# A helical minibinder against a glyoxalase-family protein

The target is a glyoxalase/fosfomycin resistance/dioxygenase domain-containing protein from Eubacteriales: MKKPVFTGLSHVCIFVDDVMEAFQYYERILGAVPNQHIPHWKNKGFFQAGGFIKEAEEGDVSIGFMDVPGTKFTIELMCYHNPKGRQEPVIFKANDISGARHVALKVINIEEAFEYIKAQPDVTLINTTEDYQVYQISKTLPSDFYYFDEAKEKDAQGKQKAADILGNTKYFYFIDKYGLQWEFEQGHTDIGD

The starting binder has 63 residues: MSRALRRFFRRNVLPDRGSPAYGFFQWALYYYRHGTPEEARKYRDFFLWFLPRYRERVLAARR

The two are predicted to dock like this:
């Protein structure tokens, strides 16, 4: 048997309780642009593939797609009308094991983005105290990491540049209304090619 | 077609066919004819919210 062969990234999916409301929400917090919508998708094969084999004839899901400008990132939104899943998001601590724990976007002017996100309703910074801010990664040395690519590892000047870039990278996290954790980052451009 | 949509199109050009804005226009018309009052308002209001934002983004991208 052969391992799977891939031809591209398709999308990441967020489950929501109303696709049209989620379109407006993600336009507000991310500038995402809706580009497709299926209010009621009742395709038997779709639900069988999703694991609802006996339930598939009654399946009904709302689907939306949106793009995040400045990126190649496509978001699929899904709202299961039938069968319904849990309607309340699971609240995770920053260090809890689960599936994908966050999505990261590179942002221009991260301090302004932080103040914008902090001011939005239905958003929770990862730490809700007044102490939370945009944080910079502490100084990084070439000895703090290792490239498997031997040419990169031996390139002392290149490795020092990578350490400097990483040590200047700024980040913050927030959790959206559907429980997804977002990372906004600035300065992380050339690490790991 | 709802009174809000008819008033809108007396003042505005239809979005290009095949664009996302035209797609949401078609959903607004569909639910006007076939939806509950709540569905009709929801899709109408969404289209009226979406179209100006989409047009502004298209204009910005041309620069």
């Amino acid at each position: 048997m052969k391992k799977p062969v891939f031809t591209g990234l398709s999308h990441v999916c967020i489950f929501v309780d109303d696709v049209m409301e989620a379109f407006q929400y993600y336009e507000r917090i991310l500038g995402a642009v809706p580009n497709q919508h299926i209010p009621h998708w009742k395709n038997k094969g779709f639900f069988q593939a999703g694991g609802f084999i006996k339930e598939a004839e009654e399946g009904d899901v709302s689907i939306g797609f949106m793009d995040v400008p400045g990126t190649k990132f496509t978001i699929e939104l899904m709202c299961y009308h039938n069968p319904k899943g849990r309607q309340e998001p699971v609240i995770f601590k920053a260090n809890d094991i689960s599936g994908a724990r966050h999505v990261a976007l590179k942002v221009i002017n991260i301090e302004e983005a932080f103040e914008y996100i902090k001011a939005q309703p239905d958003v929770t910074l990862i730490n809700t105290t007044e102490d939370y801010q945009v944080y910079q990664i502490s100084k990084t040395l070439p000895s703090d990491f290792y490239y498997f690519d031997e040419a990169k590892e031996k390139d002392a000047q290149g490795k020092q540049k990578a350490a400097d870039i990483l040590g200047n990278t700024k980040y913050f996290y927030f959790i959206d209304k559907y429980g997804l954790q977002w990372e906004f980052e600035q300065g992380h451009t050339d690490i790991g090619d | 077609m709802s009174r809000a949509l008819r008033r809108f199109f007396r003042r505005n050009v239809l979005p290009d066919r095949g664009s996302p804005a035209y797609g949401f226009f078609q959903w607004a018309l569909y639910y006007y004819r076939h939806g509950t009052p709540e569905e009709a308002r929801k899709y109408r209001d969404f289209f009226l919210w979406f179209l100006p934002r989409y047009r502004e983004r298209v204009l910005a991208a041309r620069r």

On the target, the site spans a helix (Met20, Phe23, Gln24, Glu27), strand residues (Val33, Pro34, Asn35, His37) and loops (Asp18, Pro39, His40, Pro69). The binder's second helix presents Pro20, Phe24, Trp27 and Tyr31 to it, and the third presents Lys42, Tyr43, Phe46, Trp49, Phe50 and Arg57.

Every structure and outcome here is computed, and nothing rests on a binding measurement. Swaps are always in the binder, and each mutant is made from and compared with the parent sequence, meaning the best design so far.

## Around target Met20 and His37

What happens with Lys42His and Tyr43Trp? Predicted affinity falls sharply, and the model cannot place the binder reliably. In the parent sequence, Lys42 forms a salt bridge with target Asp18 and leans on Met20, while Tyr43 lies against target Met20, His37 and Pro39 and hydrogen-bonds to His37. Histidine is shorter than lysine and mostly uncharged, and tryptophan is bulkier than tyrosine, so either could upset this corner.

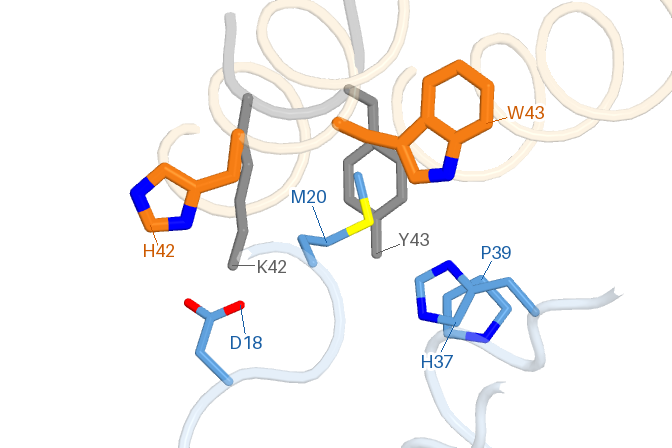
Lys42His and Tyr43Trp near target Asp18, Met20, His37 and Pro39, with old side chains gray, new ones orange and target residues blue. Only one of the repeated predictions is pictured each time, with dashes for its possible hydrogen bonds; some don't hold up in repeat predictions, and the text doesn't count them.

How does a mutant with Phe24Ile, Tyr31Ser and Arg57His fare? It is far less likely to bind, by the model, and has no dependable pose. Phe24 sits centrally, against target Met20, Phe23, Pro34 and His37. Tyr31 covers target Pro39, and Arg57 reaches target Val33 and Pro69. All three replacements are shorter, so the binder plausibly loses packing at both the middle and the edges.

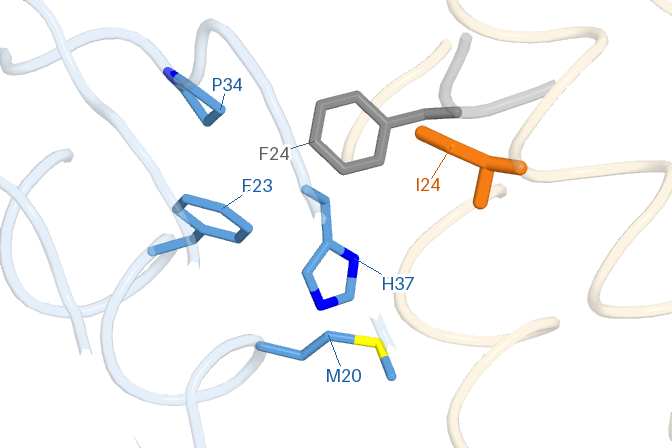
Phe24Ile beside target Met20, Phe23, Pro34 and His37.

What do Phe46Tyr, Arg53Gln and Arg57Glu do on the third helix? They bring a large fall in predicted affinity and leave the binding geometry uncertain. Phe46 nestles among target Met20, Phe23, Gln24 and Pro34, where an added hydroxyl may lack room or a partner. Arg53 only grazes target Glu27, but the two arginine swaps replace positive charges with a neutral and a negative one near that acid.

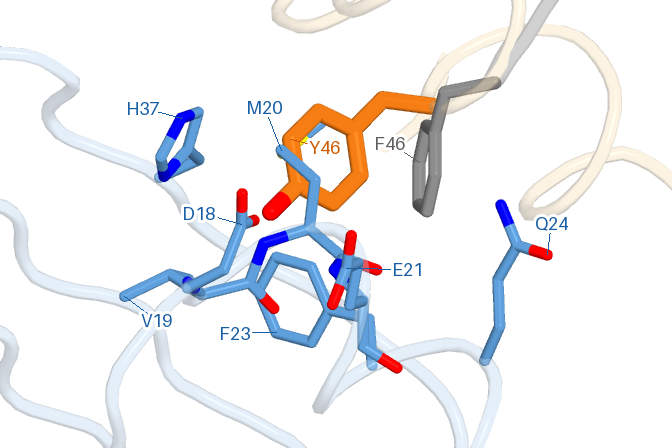
Phe46Tyr, overlaid on the parent sequence's pose, near target Met20, Phe23, Gln24 and His37.

What follows from Phe24Leu, Trp27Thr and Lys42Arg? By the model, binding becomes much less likely, and no clear complex emerges. Leucine keeps Phe24's oily character but not its flat ring. Threonine is too short to imitate Trp27, which rests on target Pro39 and hydrogen-bonds to the backbone of His37. Arginine keeps the charge facing target Asp18, so the lost rings are the likelier cause.

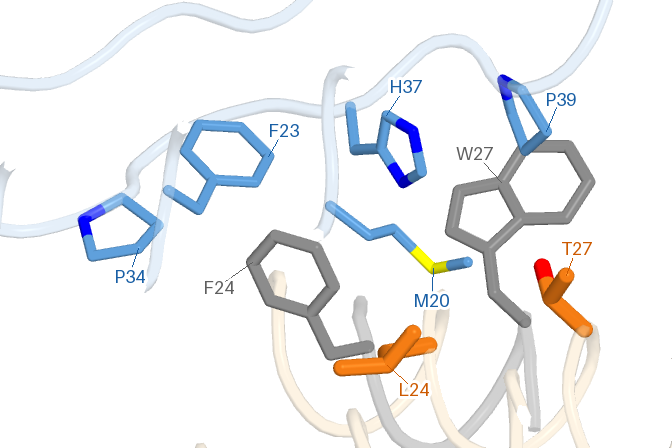
Phe24Leu and Trp27Thr beside target Met20, Phe23, Pro34, His37 and Pro39.

## The binder's periphery and aromatic face

What is the effect of Leu14Ala, in a loop, and Tyr32Arg, on the second helix? Predicted affinity rises, and this mutant becomes the parent sequence. Neither position touches the target steadily, before or after. Elsewhere, binder Arg53 now packs against target Glu27 and forms a salt bridge with it. That pairing may contribute, but the contacts do not show how either swap would bring it about.

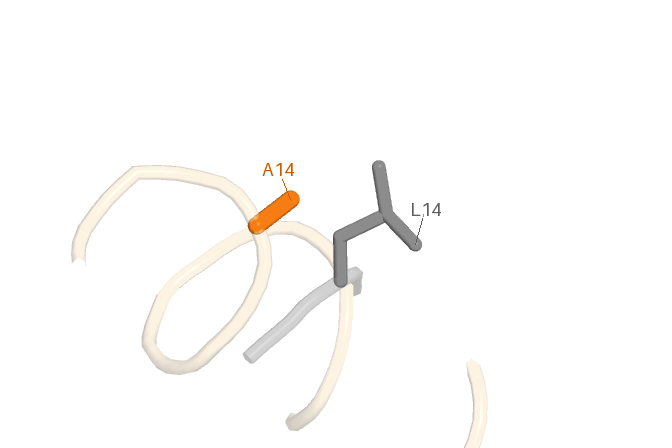
Leu14Ala, with no target residue near enough to be drawn.

Where do Phe46Val and Trp49Ser leave the design? It is far less likely to bind, by the model, which finds no settled position for it. Phe46 and Trp49 lie about a helical turn apart and together cover the target's helix, with Trp49 against Gln24 and Glu27. Valine and serine offer much less surface and form helices less readily, which probably undermines this patch.

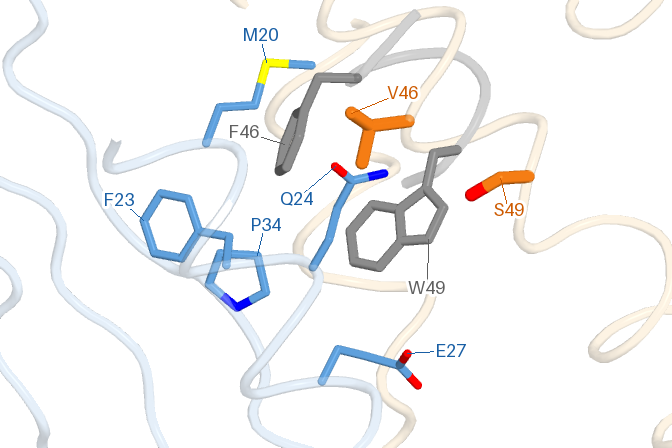
Phe46Val and Trp49Ser facing target Met20, Phe23, Gln24, Glu27 and Pro34.

How do Trp27Phe, Lys42Arg and Leu48Ala play out? Predicted affinity falls. Phe27 packs on target His37 and Pro39, but has no ring NH to bond with the His37 backbone. Arg42 preserves the contacts with target Asp18 and Met20, and position 48 makes no lasting contact in either form. Binder Phe24 also slips off target Met20, so the cost cannot be assigned to one swap.

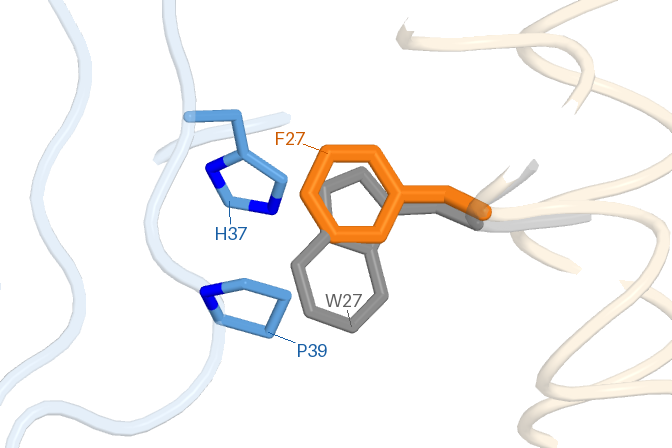
Trp27Phe beside target His37 and Pro39.

## Along the target's helix and strand

What comes of Phe46Trp, Arg53Pro and Arg57Ile? Predicted affinity drops steeply, with no trustworthy pose. Tryptophan may overfill the space Phe46 occupies beside target Met20 and Phe23. Proline removes Arg53's salt bridge with target Glu27 and tends to kink a helix, while isoleucine shortens the side chain that reaches target Val33. A distorted third helix alone could account for the result.

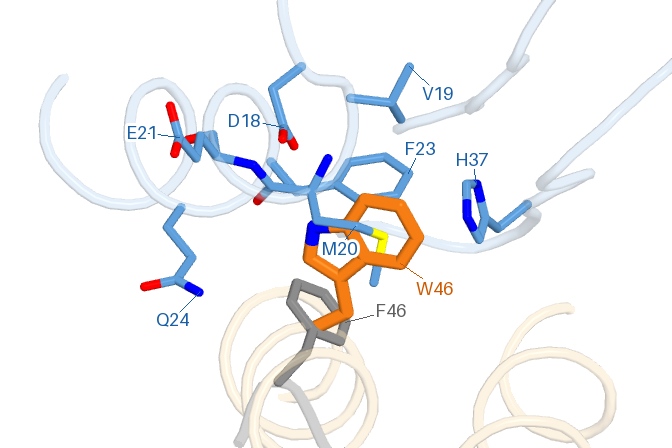
Phe46Trp, superposed on the parent sequence's pose, near target Met20, Phe23, Gln24 and His37.

How does the model respond to Pro20Gln and Arg53Tyr? It rates the mutant much less likely to bind and gives it no firm placement. Binder Pro20 touches target Asn35 from the start of the second helix, where a rigid ring may help set the backbone. Glutamine gives up that rigidity, and tyrosine cannot replace Arg53's charge opposite target Glu27.

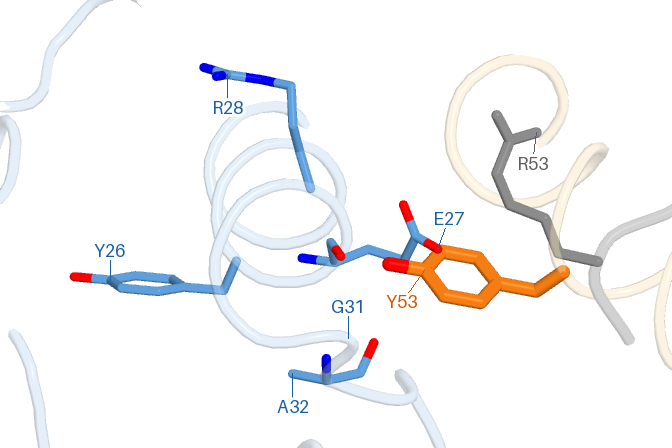
Arg53Tyr, laid onto the parent sequence's pose, near target Tyr26, Glu27 and Arg28.

What about Phe24Leu together with Phe46His? The fall in predicted affinity is large, and the pose becomes unreliable. In the parent sequence, both phenylalanines press on target Met20, Phe23 and Pro34, the nonpolar center of the site. Leucine supplies less surface, and histidine brings polar nitrogens that are costly to bury without partners. The two swaps probably erode the same hydrophobic core.

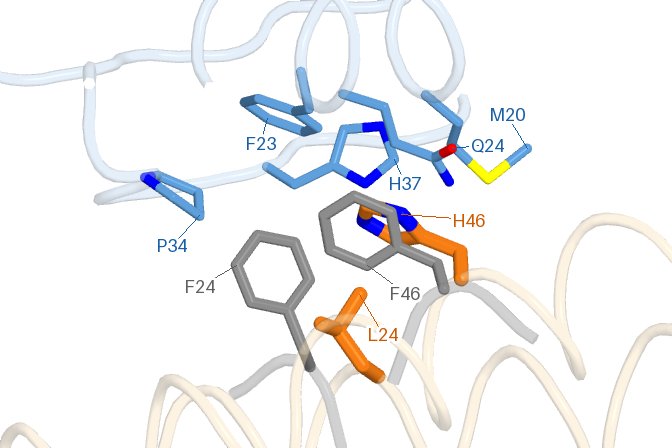
Phe24Leu and Phe46His among target Met20, Phe23, Gln24, Pro34 and His37.

What results from Leu5Phe, Val13Ala and Trp27Thr? The mutant is less likely to bind, by the model. Positions 5 and 13, on the first helix, make no regular contact with the target either way. Thr27 merely brushes target Pro39 and lacks Trp27's bond to the His37 backbone. Binder Phe24 also leaves target Met20, and Tyr43 loses its hydrogen bond to target His37. The small threonine seems to leave this edge poorly covered.

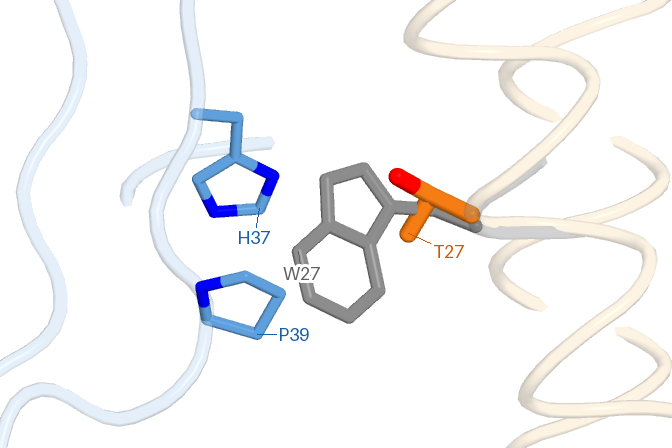
Trp27Thr next to target His37 and Pro39.

How do Trp49Met, Phe50Ile and Arg57Val affect the design? Predicted affinity falls a long way, and no convincing arrangement is found. The parent side chains form a row: Trp49 on target Gln24 and Glu27, Phe50 on Pro34, and Arg57 on Val33. The replacements are all hydrophobic but smaller, which suggests that shape and reach matter here as well as greasiness.

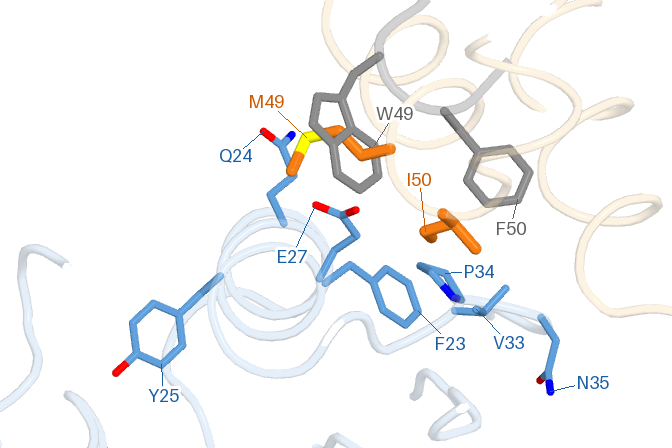
Trp49Met and Phe50Ile, overlaid on the parent sequence's pose, near target Phe23, Gln24, Glu27, Val33 and Pro34.

What happens when Lys42Leu, Phe46Asn and Trp49Tyr are combined? Binding is less likely, by the model, though a pose survives. Leu42 touches target Met20 and Glu21 but forfeits the Asp18 salt bridge. Asn46 keeps target Met20 and hydrogen-bonds to Gln24, while losing Phe23 and Pro34. Tyr49 retains the packing on target Gln24 and Glu27 and adds a hydrogen bond to Glu27.

The neighbors shift too. Binder Phe50 gains target Phe23 and Gln24, binder Pro20 leaves target Asn35, and Phe24 leaves target His37, on which Trp27 now packs instead of bonding to its backbone. The new hydrogen bonds apparently do not repay the losses.

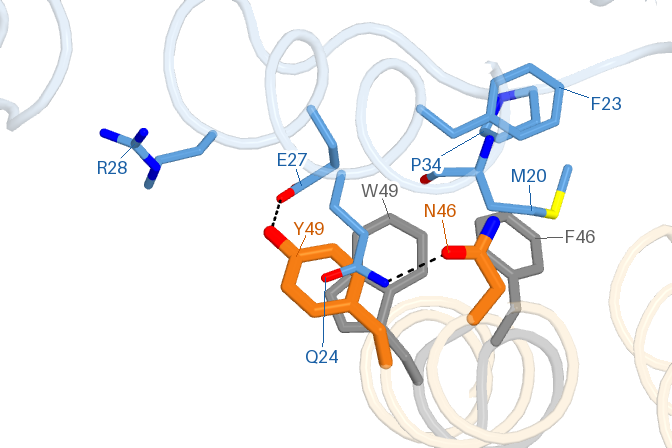
Phe46Asn and Trp49Tyr beside target Met20, Phe23, Gln24, Glu27 and Pro34.

## Facing target Asp18, Glu27 and His37

What do Lys42Trp and Tyr43Phe bring? A sharp fall in predicted affinity, with the binder's position left in doubt. Tryptophan puts a bulky neutral ring where lysine pairs with target Asp18, and phenylalanine drops the hydroxyl Tyr43 can offer target His37. Earlier mutants keep a pose without one or the other interaction, so crowding or the combined loss may be responsible.

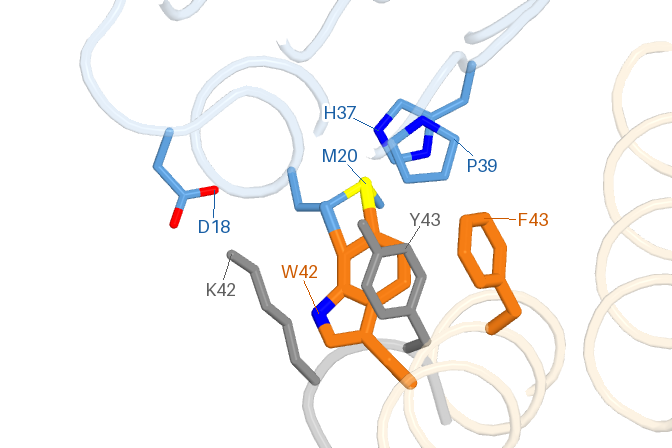
Lys42Trp and Tyr43Phe near target Asp18, Met20, His37 and Pro39.

How does a mutant carrying Gln26Arg, Trp27His and Lys42Arg compare? It is more likely to bind, by the model, and takes over as the parent sequence. His27 packs on target His37 and Pro39 without tryptophan's backbone bond. Arg42 maintains the salt bridge to target Asp18 and the packing on Met20, and position 26 has no steady contact before or after. Binder Phe24 loses target Met20, and Tyr43 loses its hydrogen bond to target His37.

These contacts do not explain the gain, since the Trp27Phe mutant, which also carries Arg42, looks similar and goes the other way. Histidine's compact polar ring may suit this edge, or Arg26 may help indirectly.

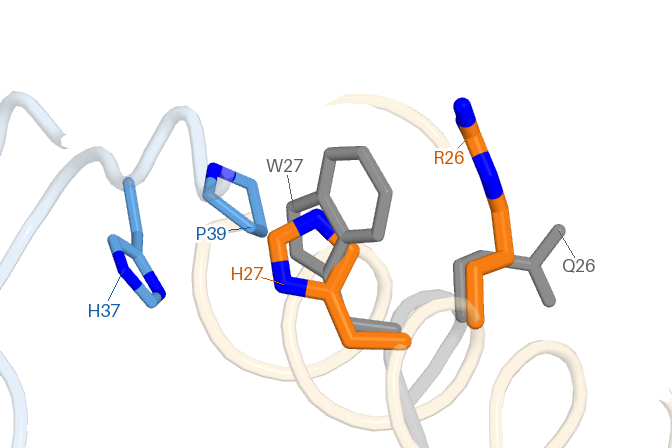
Gln26Arg and Trp27His, with target His37 and Pro39.

What is the outcome of Phe24Leu, His27Thr and Trp49Tyr? Predicted affinity falls heavily, and the model settles on no pose. The swaps shrink Phe24 against target Phe23, Pro34 and His37, His27 against target His37 and Pro39, and Trp49, which now reaches target Pro34 as well as Gln24 and Glu27. Thr27 and Tyr49 each appear earlier in mutants that hold a pose, whereas Leu24 never does, making it a suspect but not a proven cause.

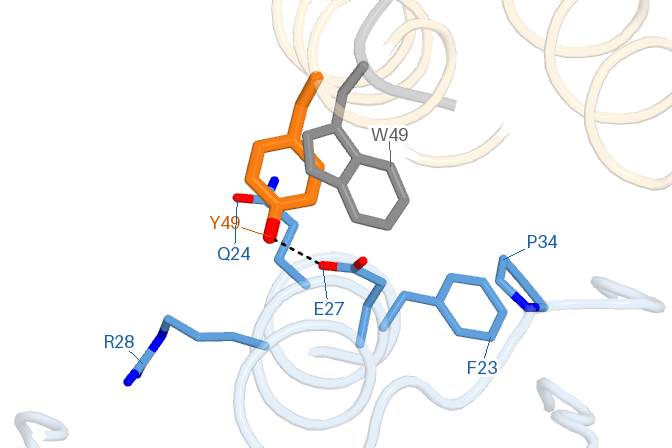
Trp49Tyr near target Phe23, Gln24, Glu27, Arg28 and Pro34.

What do His27Trp and Arg53Lys do to the new parent sequence? They make it less likely to bind, by the model. Trp27 recovers its bond to the backbone of target His37 and still covers Pro39, and binder Tyr43 bonds to His37 again. Lys53 keeps both the packing and the salt bridge with target Glu27. The contacts offer little explanation: histidine may fit better at 27, or arginine's broad charged group at 53.

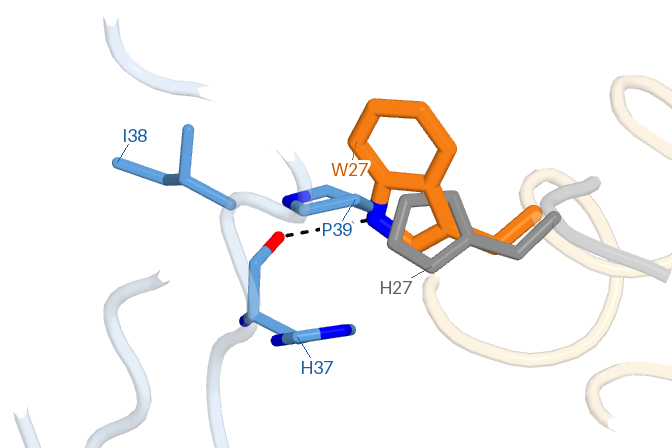
His27Trp beside target His37, Ile38 and Pro39.

What happens with His27Thr and Trp49Arg? Predicted affinity drops greatly, and no reliable complex is modelled. Threonine removes the ring that meets target His37 and Pro39. Arginine could in principle pair with target Glu27, but lacks Trp49's broad face for Gln24 and Pro34. Thinning both flanks at once probably leaves too little to hold the binder in place.

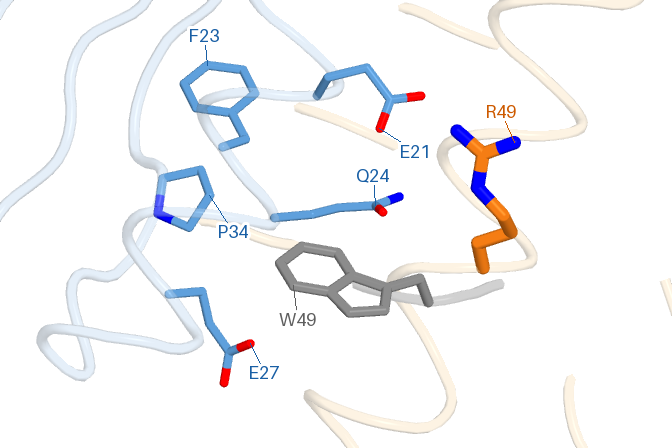
Trp49Arg near target Phe23, Gln24, Glu27 and Pro34.

## What the target asks of a binder

The best design overall carries Leu14Ala, Gln26Arg, Trp27His, Tyr32Arg and Lys42Arg: MSRALRRFFRRNVAPDRGSPAYGFFRHALYYRRHGTPEEARRYRDFFLWFLPRYRERVLAARR

Its predicted affinity is higher than the starting binder's, and its interface is modelled with confidence.

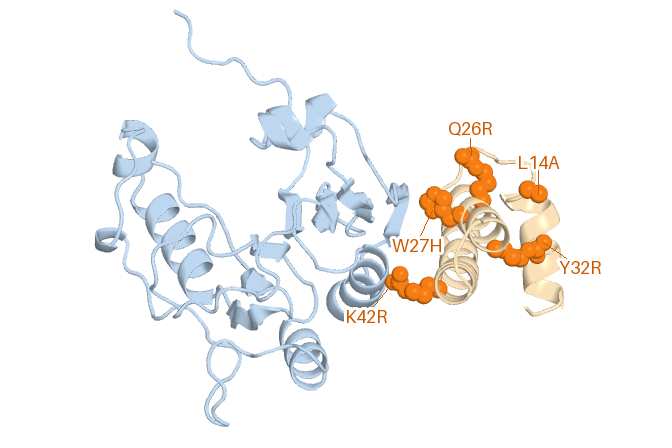
The final complex, with the target pale blue, the binder pale orange and side chains that differ from the start as orange spheres.

Because every mutant combines swaps, the preference at any single position is an inference. The predictions favor an aromatic core: binder Phe24 and Phe46 around target Phe23, Tyr43 against target Met20, His37 and Pro39, Trp49 over target Gln24 and Glu27, and Phe50 on target Pro34. Every mutant that alters this core is predicted to bind less well.

At the edges, the predictions favor long, positive side chains at binder positions 42 and 53, paired with target Asp18 and Glu27. They also favor a ring at binder position 27, histidine in the best design, against target His37 and Pro39. Binder Pro20, Tyr31 and Arg57 are best kept on target Asn35, Pro39 and Val33, respectively.

The predictions argue against shrinking the core rings, making them more polar, putting threonine at 27 or removing the flanking positive charges. Extra hydrogen bonds do not by themselves raise predicted affinity, and both improving mutants place an arginine outside the direct interface, so such positions are worth exploring while the core stays intact.